# Recognition of a bacterial TIR domain by a helical minibinder

An arginine stands on a helix of the toll/interleukin-1 receptor (TIR) domain-containing protein from Lacrimispora indolis, offering both a positive tip for pairing with acids and a long stem for packing. The site around it is the target of a 93-residue minibinder. Every structure here is computed, and every verdict on binding comes from a prediction about the interface, not from measurement.

Target sequence: MMANNMIINSGVINGNVIQKSAAGTPLTAEKESQKTGGGISSKYKYDVGISYASEQERYVTRVAKILEKENLRVFFAPNREEEFLGRDMITEFYDIYRYESMFVACFVSRDYLDKDITMHEAKTAMLREKEEKRNCLIPVYFGGSRLKELDPDIHFLDADRLREVEVAEKIKIIIHSFEKRNR

Starting binder sequence: SEEEFLEFKRLALEELEKEADDEDIEFLRDEVEAYFEALREYARENGVFYENLGEEFYKEFAANAREYFDRYFDDDEVEVIMSVLKKGWEKLQ

Predicted complex (target, then binder):
Amino acid sequence: MMANNMIINSGVINGNVIQKSAAGTPLTAEKESQKTGGGISSKYKYDVGISYASEQERYVTRVAKILEKENLRVFFAPNREEEFLGRDMITEFYDIYRYESMFVACFVSRDYLDKDITMHEAKTAMLREKEEKRNCLIPVYFGGSRLKELDPDIHFLDADRLREVEVAEKIKIIIHSFEKRNR
Amino acid sequence: SEEEFLEFKRLALEELEKEADDEDIEFLRDEVEAYFEALREYARENGVFYENLGEEFYKEFAANAREYFDRYFDDDEVEVIMSVLKKGWEKLQ
Repeated sequence: MMANNMIINSGVINGNVIQKSAAGTPLTAEKESQKTGGGISSKYKYDVGISYASEQERYVTRVAKILEKENLRVFFAPNREEEFLGRDMITEFYDIYRYESMFVACFVSRDYLDKDITMHEAKTAMLREKEEKRNCLIPVYFGGSRLKELDPDIHFLDADRLREVEVAEKIKIIIHSFEKRNR
Repeated sequence: SEEEFLEFKRLALEELEKEADDEDIEFLRDEVEAYFEALREYARENGVFYENLGEEFYKEFAANAREYFDRYFDDDEVEVIMSVLKKGWEKLQ
């Protein structure tokens, strides 16, 4: 056999297909894992803070783990309601969503919309967008749920259509694009 | 061939079903299936499939699959995936 007549080891497996399987818009393939100079990311403790309702914890946990494995700084508090019984969760996490996270990813389900704590977190991120004059809130929607306060034309992530890997990759792309524009 | 590739996919996913009563198995299945479909799409777009899915194919396939899945999954999850891929390929033979 002179050579295999397939290009599996050169194109499909080493890059292009892997990025497509993550629902990837072509990312600028910079060596993200290699450089962490100063710049805009040093102003924040987290690249993304996660806001979610416990009913979606399994999906959200997988997204958070993938982002962490990709070397992003993620705020994710599992078992939030049980671990913070008797404490003011709104006050406890306010600074994270208000100041310390470069982006806030809101995993918006019907459960999310029905809870005061999660809606407070989303509104904190919306206030921050107005003050900083930039997009800070990344909406990830389940089951047709929507944040009515956001412009319906705003680009969002659809958790009913996207796999956890795809959501994580799109969040990473948003963060890295912002970092490149604001070095 | 594309027919052999689809049979390999079917056998591998069948093996994955046998591995799990774990709540995460549907997640792993979705990702393995997406991986197979991405490879099939690429091979169709470029007009290339191995004539036979023999040992030379599998050596390259397994190495690239491990590199991909290592990016997103924990070591124990990757080992489950790689075991399933090998069993599926062995049954194809």

That arginine is target R62. In the starting model it forms salt bridges with binder D24 and E77 and lies against binder F27. Nearby, binder E31 pairs with target R163, and binder Y72 rests on target I66, V165 and E169. Binder L39, Y42, A43, V48 and Y50 meet the target's N-terminal segment. All mutations are in the binder, and each design is built on and compared with the parent sequence, meaning the best one so far.

Design 1. The binder with F27→H/A38→S/F49→Y is predicted to bind far less avidly than the parent sequence. F27, on the second helix, had packed against target R62 and E164, whereas A38 had no stable contact and loop residue F49 only grazed target M6. The variant cannot be placed reliably on the target. Losing the phenyl ring is a plausible cause, but the mutations are not separated.

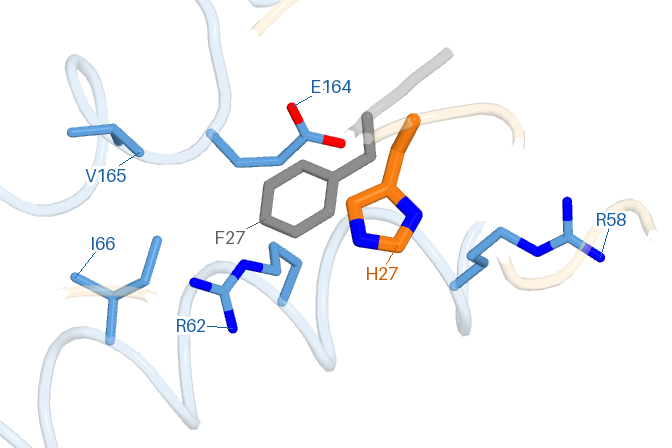
F27→H near target R62, E164 and V165, with the old side chain gray, the new one orange and target residues blue. Dashes in these pictures mark polar contacts in a single prediction; a bond that most other predictions lack is treated as absent in the text.

Design 2. Computed binding strength for E67→Q/D70→L/R71→K seems about level with the parent sequence. All three lie on the third helix. Position 67 has no stable contact either way, and L70 keeps the hydrogen bond from D70 to target K69, as suits a bond made by the backbone. R71 had brushed target K69, E70 and E169, while K71 sits near the like charge of target K172.

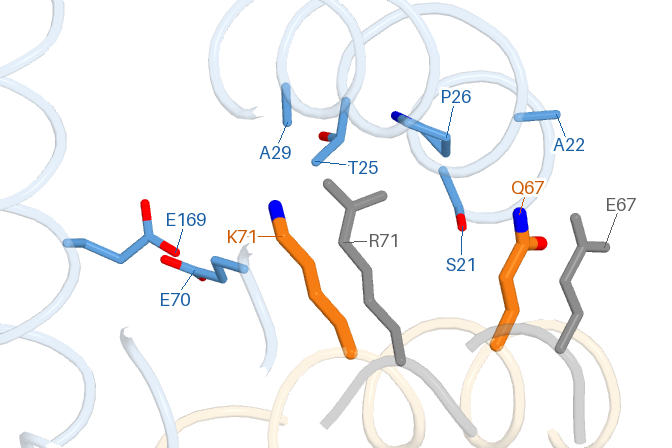
R71→K and E67→Q, with target residues including E70 and E169.

Design 3. Relative to the parent sequence, F27→Q gives a roughly equivalent binder in the prediction. Glutamine still packs against target R62 and E164, and it hydrogen bonds to both and to the backbone of target R58. In this slightly different arrangement, polar bonds may compensate for the missing ring. The mutation is not retained.

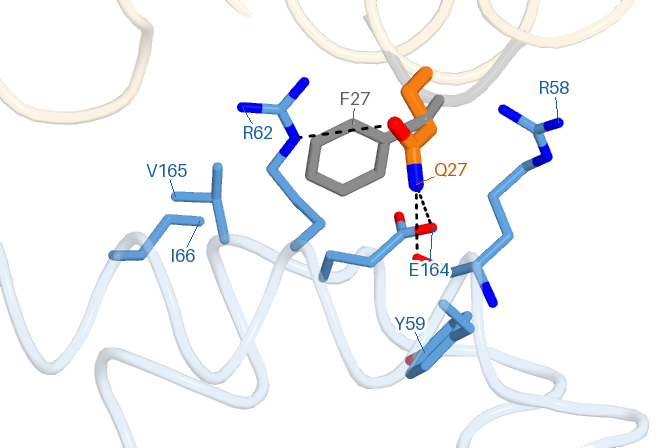
F27→Q among target R58, R62 and E164.

Design 4. Under D30→E/Y35→V/Y72→H, predicted affinity falls steeply. No dependable binding mode emerges. D30 and Y35, on the second helix, had only skimmed target R163 and I13, respectively. Y72, on the third, had packed on target I66, V165 and E169 and hydrogen bonded to E169. The shorter histidine is thus the natural suspect, though it is not tested alone.

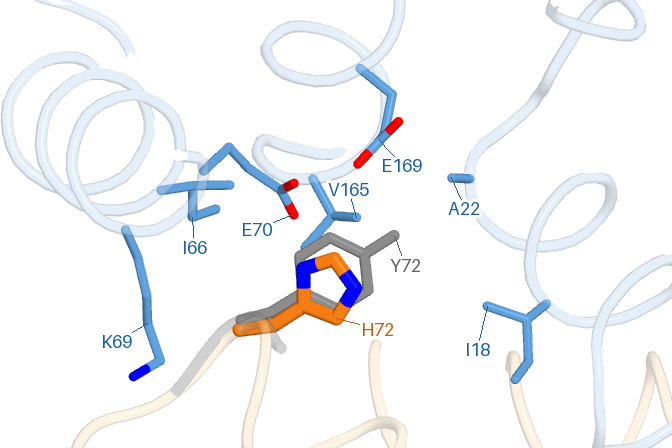
Y72→H overlaid on the parent's pose, near target I66, V165 and E169.

Design 5. For A38→W/D70→W/E77→Q, the forecast is that binding deteriorates severely. The model finds no convincing placement. Bulky indoles replace A38, which had no lasting contact, and D70, whose backbone bonded to target K69. On the fourth helix, E77 loses the charge that paired with target R62. Crowding, lost charge or both could be responsible.

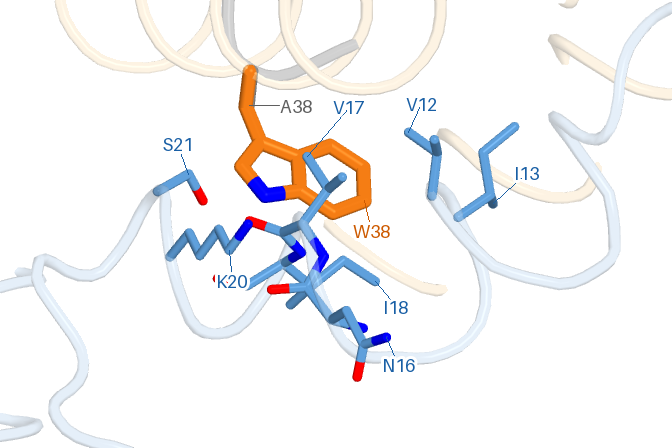
A38→W overlaid on the parent's pose, near target V12, I13 and V17.

Design 6. The binder with N64→L should, by prediction, bind more avidly than the parent sequence. N64, on the third helix, had no persistent partner, whereas leucine packs against target I8 and I18. Covering these nonpolar side chains probably outweighs the packing lost as the binder shifts, namely E31 on target R163 and V48 on target N5. This becomes the parent sequence.

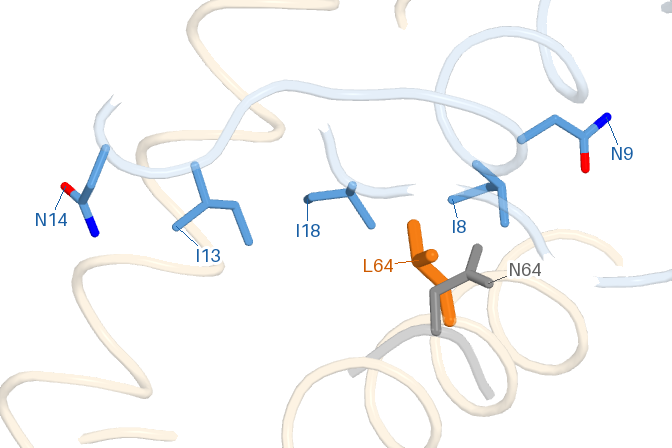
N64→L with target I8, I13 and I18.

Design 7. Modelled binding strength for V48→L/R71→K/F73→M seems higher than for the parent sequence. The local contacts do not explain why. Loop residue 48 gives up its packing on target I7, position 71 stays near target K172, and loop residue 73 still only grazes target K69. The binder does move, bringing D30 against target R163. All three mutations are carried forward, with none individually credited.

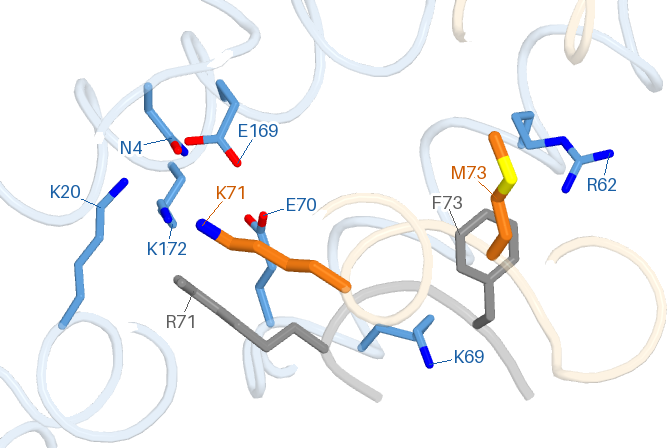
R71→K and F73→M near target K69, E169 and K172.

Design 8. Relative to the parent sequence, Y68→M is predicted to make a much poorer binder. Y68, on the third helix, had touched target R163 and V165 only lightly, and methionine holds no contact. As the binder shifts, F27 and E31 leave target V165 and D30 leaves target R163. Binder M73 gains a backbone bond to target K69, and E31 packs on target R163 but nears the like charge of E164. The tyrosine may therefore help position its neighbours.

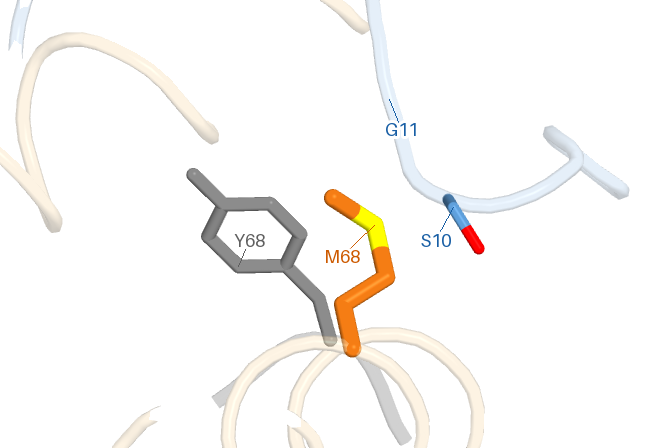
Y68→M, with the old binder overlaid on the new pose, and target S10 and G11.

Design 9. Under Y35→F, computed affinity scarcely moves. The tyrosine had no stable contact in this parent, while phenylalanine packs on target I13. Binder E60 meanwhile loses its packing on target I8, so the gain and loss may cancel. Y35 stays.

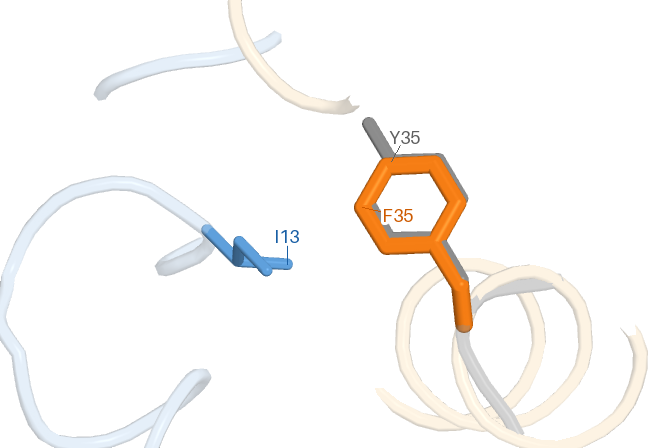
Y35→F beside target I13, with the old binder overlaid on the new pose.

Design 10. The prediction for E31→L/A34→F/F49→L is that binding deteriorates sharply. No reliable complex is found. On the second helix, E31 had formed a salt bridge with target R163 and packed on V165, and A34 had lain against the same arginine. F49 had no regular partner. Removing an acid and adding bulk beside R163 could each do harm.

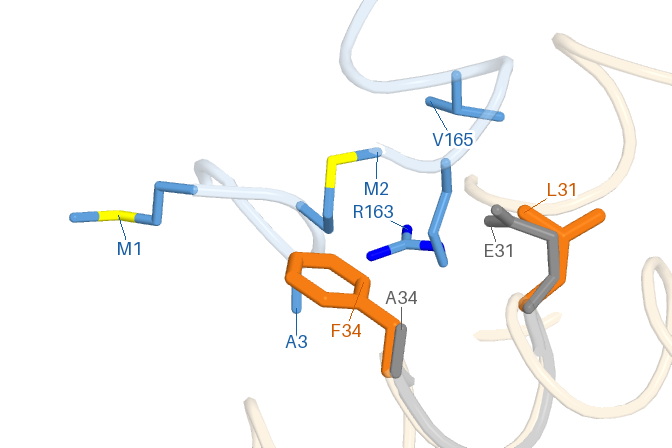
A34→F and E31→L overlaid on the parent's pose, near target R163 and V165.

Design 11. The binder with E67→I is expected to bind far less avidly than the parent sequence. It has no well-defined position on the target, yet E67 had merely brushed target N14, so contacts offer little explanation. Glutamine was tolerated here in design 2, which suggests that a branched, nonpolar side chain may suit this helical position less well than a polar one.

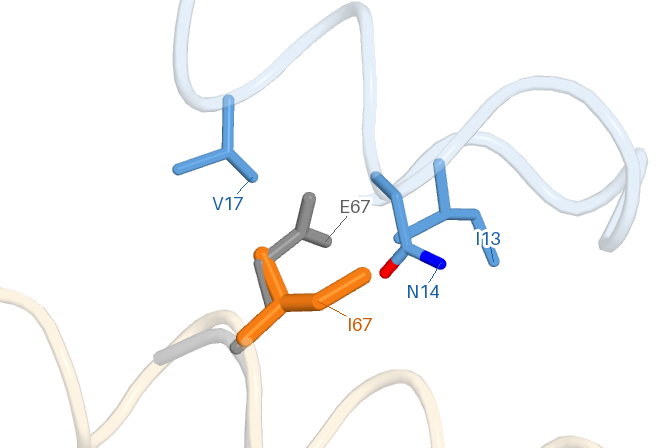
E67→I overlaid on the parent's pose, near target I13, N14 and V17.

Design 12. Predicted binding strength for F27→I seems far lower than for the parent sequence. F27 by now packs on target V165 as well as R62 and E164, and the isoleucine variant cannot be placed with confidence. Hydrophobicity alone appears insufficient. Isoleucine has neither the flat ring nor the hydrogen bonding that glutamine offered in design 3.

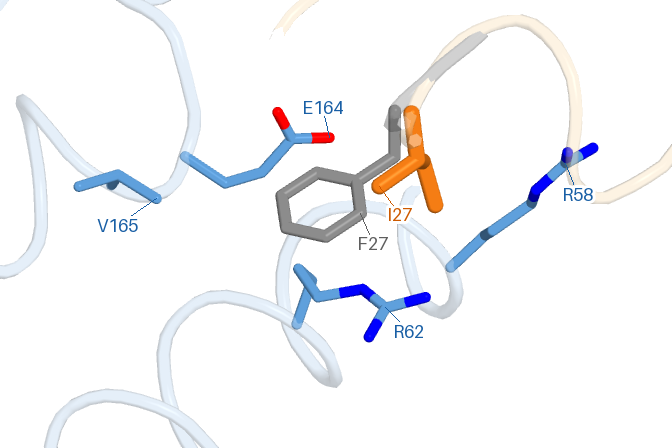
F27→I overlaid on the parent's pose, among target R62, E164 and V165.

Design 13. Relative to the parent sequence, E31→L alone yields a far poorer binder in the model. Again no trustworthy complex forms. Leucine could in principle pack on target V165, but it cannot replace the salt bridge to R163, so the charge is probably what matters. This mutation would suffice to account for design 10, leaving the other two there unjudged.

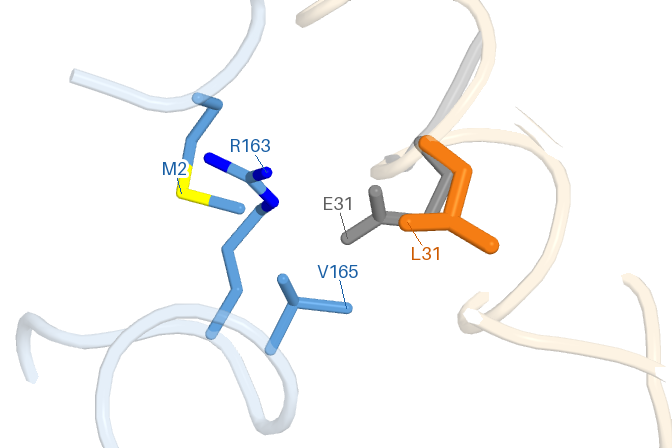
E31→L overlaid on the parent's pose, near target R163 and V165.

Design 14. Under D30→K, predicted affinity moves upward. Aspartate had packed on target R163 without forming a salt bridge. Lysine keeps that packing and, with some movement of the binder, forms a salt bridge with target E164. Adjacent binder residues K30 and E31 now complement adjacent target residues E164 and R163, the likely source of the gain. This becomes the parent sequence.

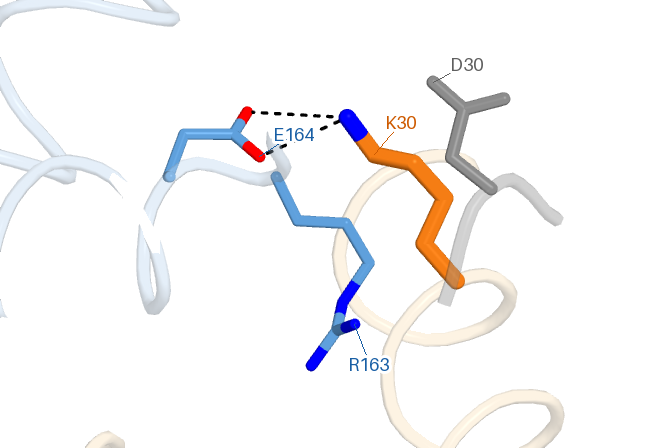
D30→K with target R163 and E164.

Design 15. With E23→D/L39→Q/M82→E, the computed result is that binding deteriorates greatly. Loop residue 23 loses its backbone hydrogen bond to target R58. Position 39 trades a faint contact with target I8 for one with V17, and position 82 has no stable contact either way. In the shifted complex A34 packs on target R163, but D70 loses target K69 and Y72 loses E169. These distant losses may matter, though no single mutation can be blamed.

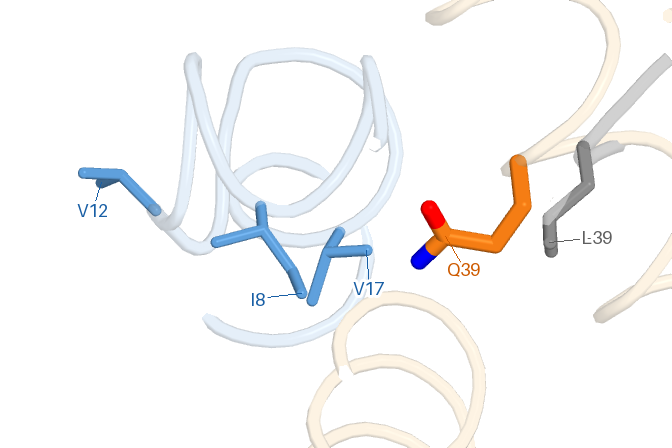
L39→Q near target I8, V12 and V17.

Design 16. The binder with F27→Q, made on the present parent sequence, is predicted to bind far less avidly than that parent. It finds no secure placement, although the same mutation was neutral in design 3. The ring has since added target V165 to its contacts with R62 and E164, and the altered interface may depend on it more. Tolerance in one background need not transfer to another.

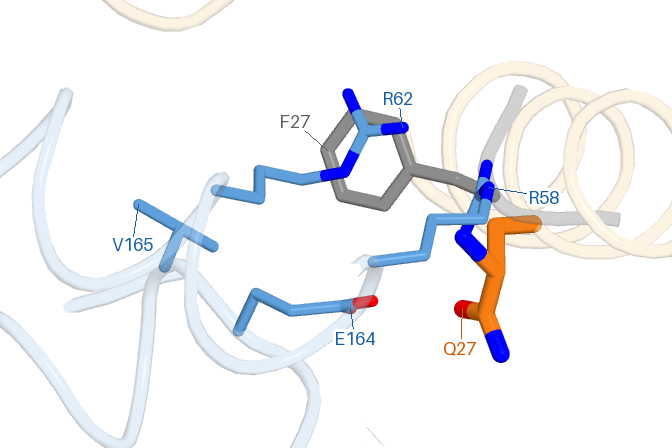
F27→Q among target R58, R62, E164 and V165.

Design 17. Modelled binding strength for Y72→F seems far lower than for the parent sequence. The ring still packs on target I66 and V165, but without the hydroxyl both the hydrogen bond and the packing with E169 disappear. L64 gains target I13, while E23 loses target R58 and both F27 and E31 lose V165. The hydroxyl apparently helps hold the whole interface in register.

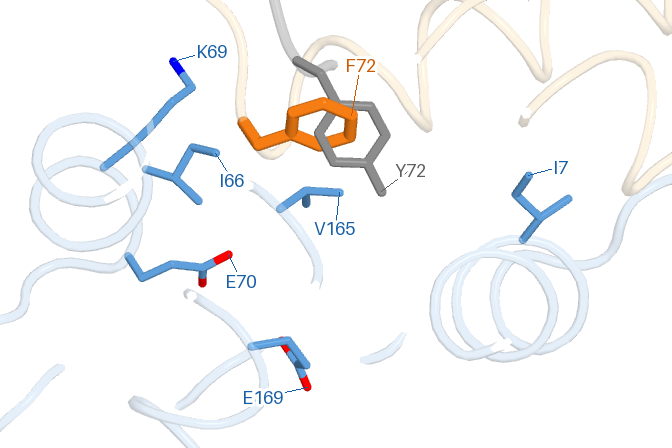
Y72→F with target I66, V165 and E169.

Design 18. Relative to the parent sequence, E77→D makes a poorer binder by prediction. Aspartate preserves the salt bridge to target R62, but the binder shifts, bringing A34 against target R163 and breaking the backbone bond from E23 to target R58. The shorter acid may reach its partner only at the expense of fit elsewhere.

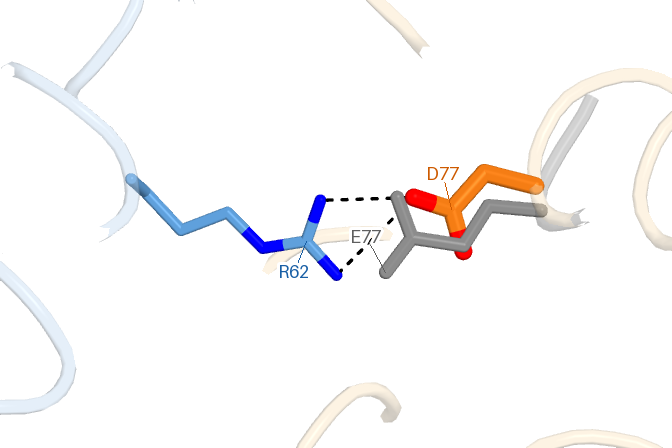
E77→D with target R62.

The best sequence overall is design 14, which carries D30→K/V48→L/N64→L/R71→K/F73→M. It is predicted to bind far better than the starting binder, and its interface is modelled with confidence.

Final binder sequence: SEEEFLEFKRLALEELEKEADDEDIEFLRKEVEAYFEALREYARENGLFYENLGEEFYKEFAALAREYFDKYMDDDEVEVIMSVLKKGWEKLQ

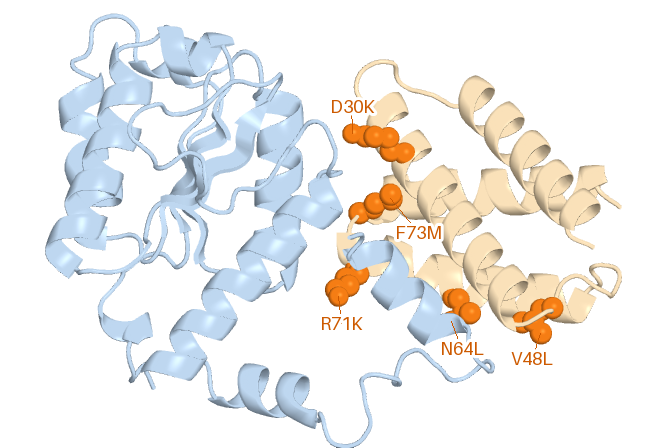
The final complex, with the target pale blue, the binder pale orange and the side chains that differ from the start as orange spheres.

The predictions favor a binder that matches the target's charges closely and sets aromatic rings between them. Target R62 takes acids at binder positions 24 and 77, with glutamate preferred at 77, and D24 also pairs with target R58. The R163 and E164 loop-to-helix junction takes glutamate at binder 31 and lysine at 30. Phenylalanine at 27 covers target R62, E164 and V165, while tyrosine at 72 covers I66 and V165 and bonds to E169. In the final model, binder Y68 hydrogen bonds to target R163, and K71 pairs with target E169 despite the nearby K172. Backbone bonds from binder 23 and 70 reach target R58 and K69.

The target's N-terminal segment appears to favor nonpolar surfaces, supplied by binder A38 on I8 and Y42 on N9, V12 and I13. Leucine at 64 is also favored, although its early contacts there are not among the final model's main ones. The predictions argue against replacing the rings at 27 or 68, removing the charge at 31 or the hydroxyl at 72, shortening the acid at 77, and placing isoleucine at 67.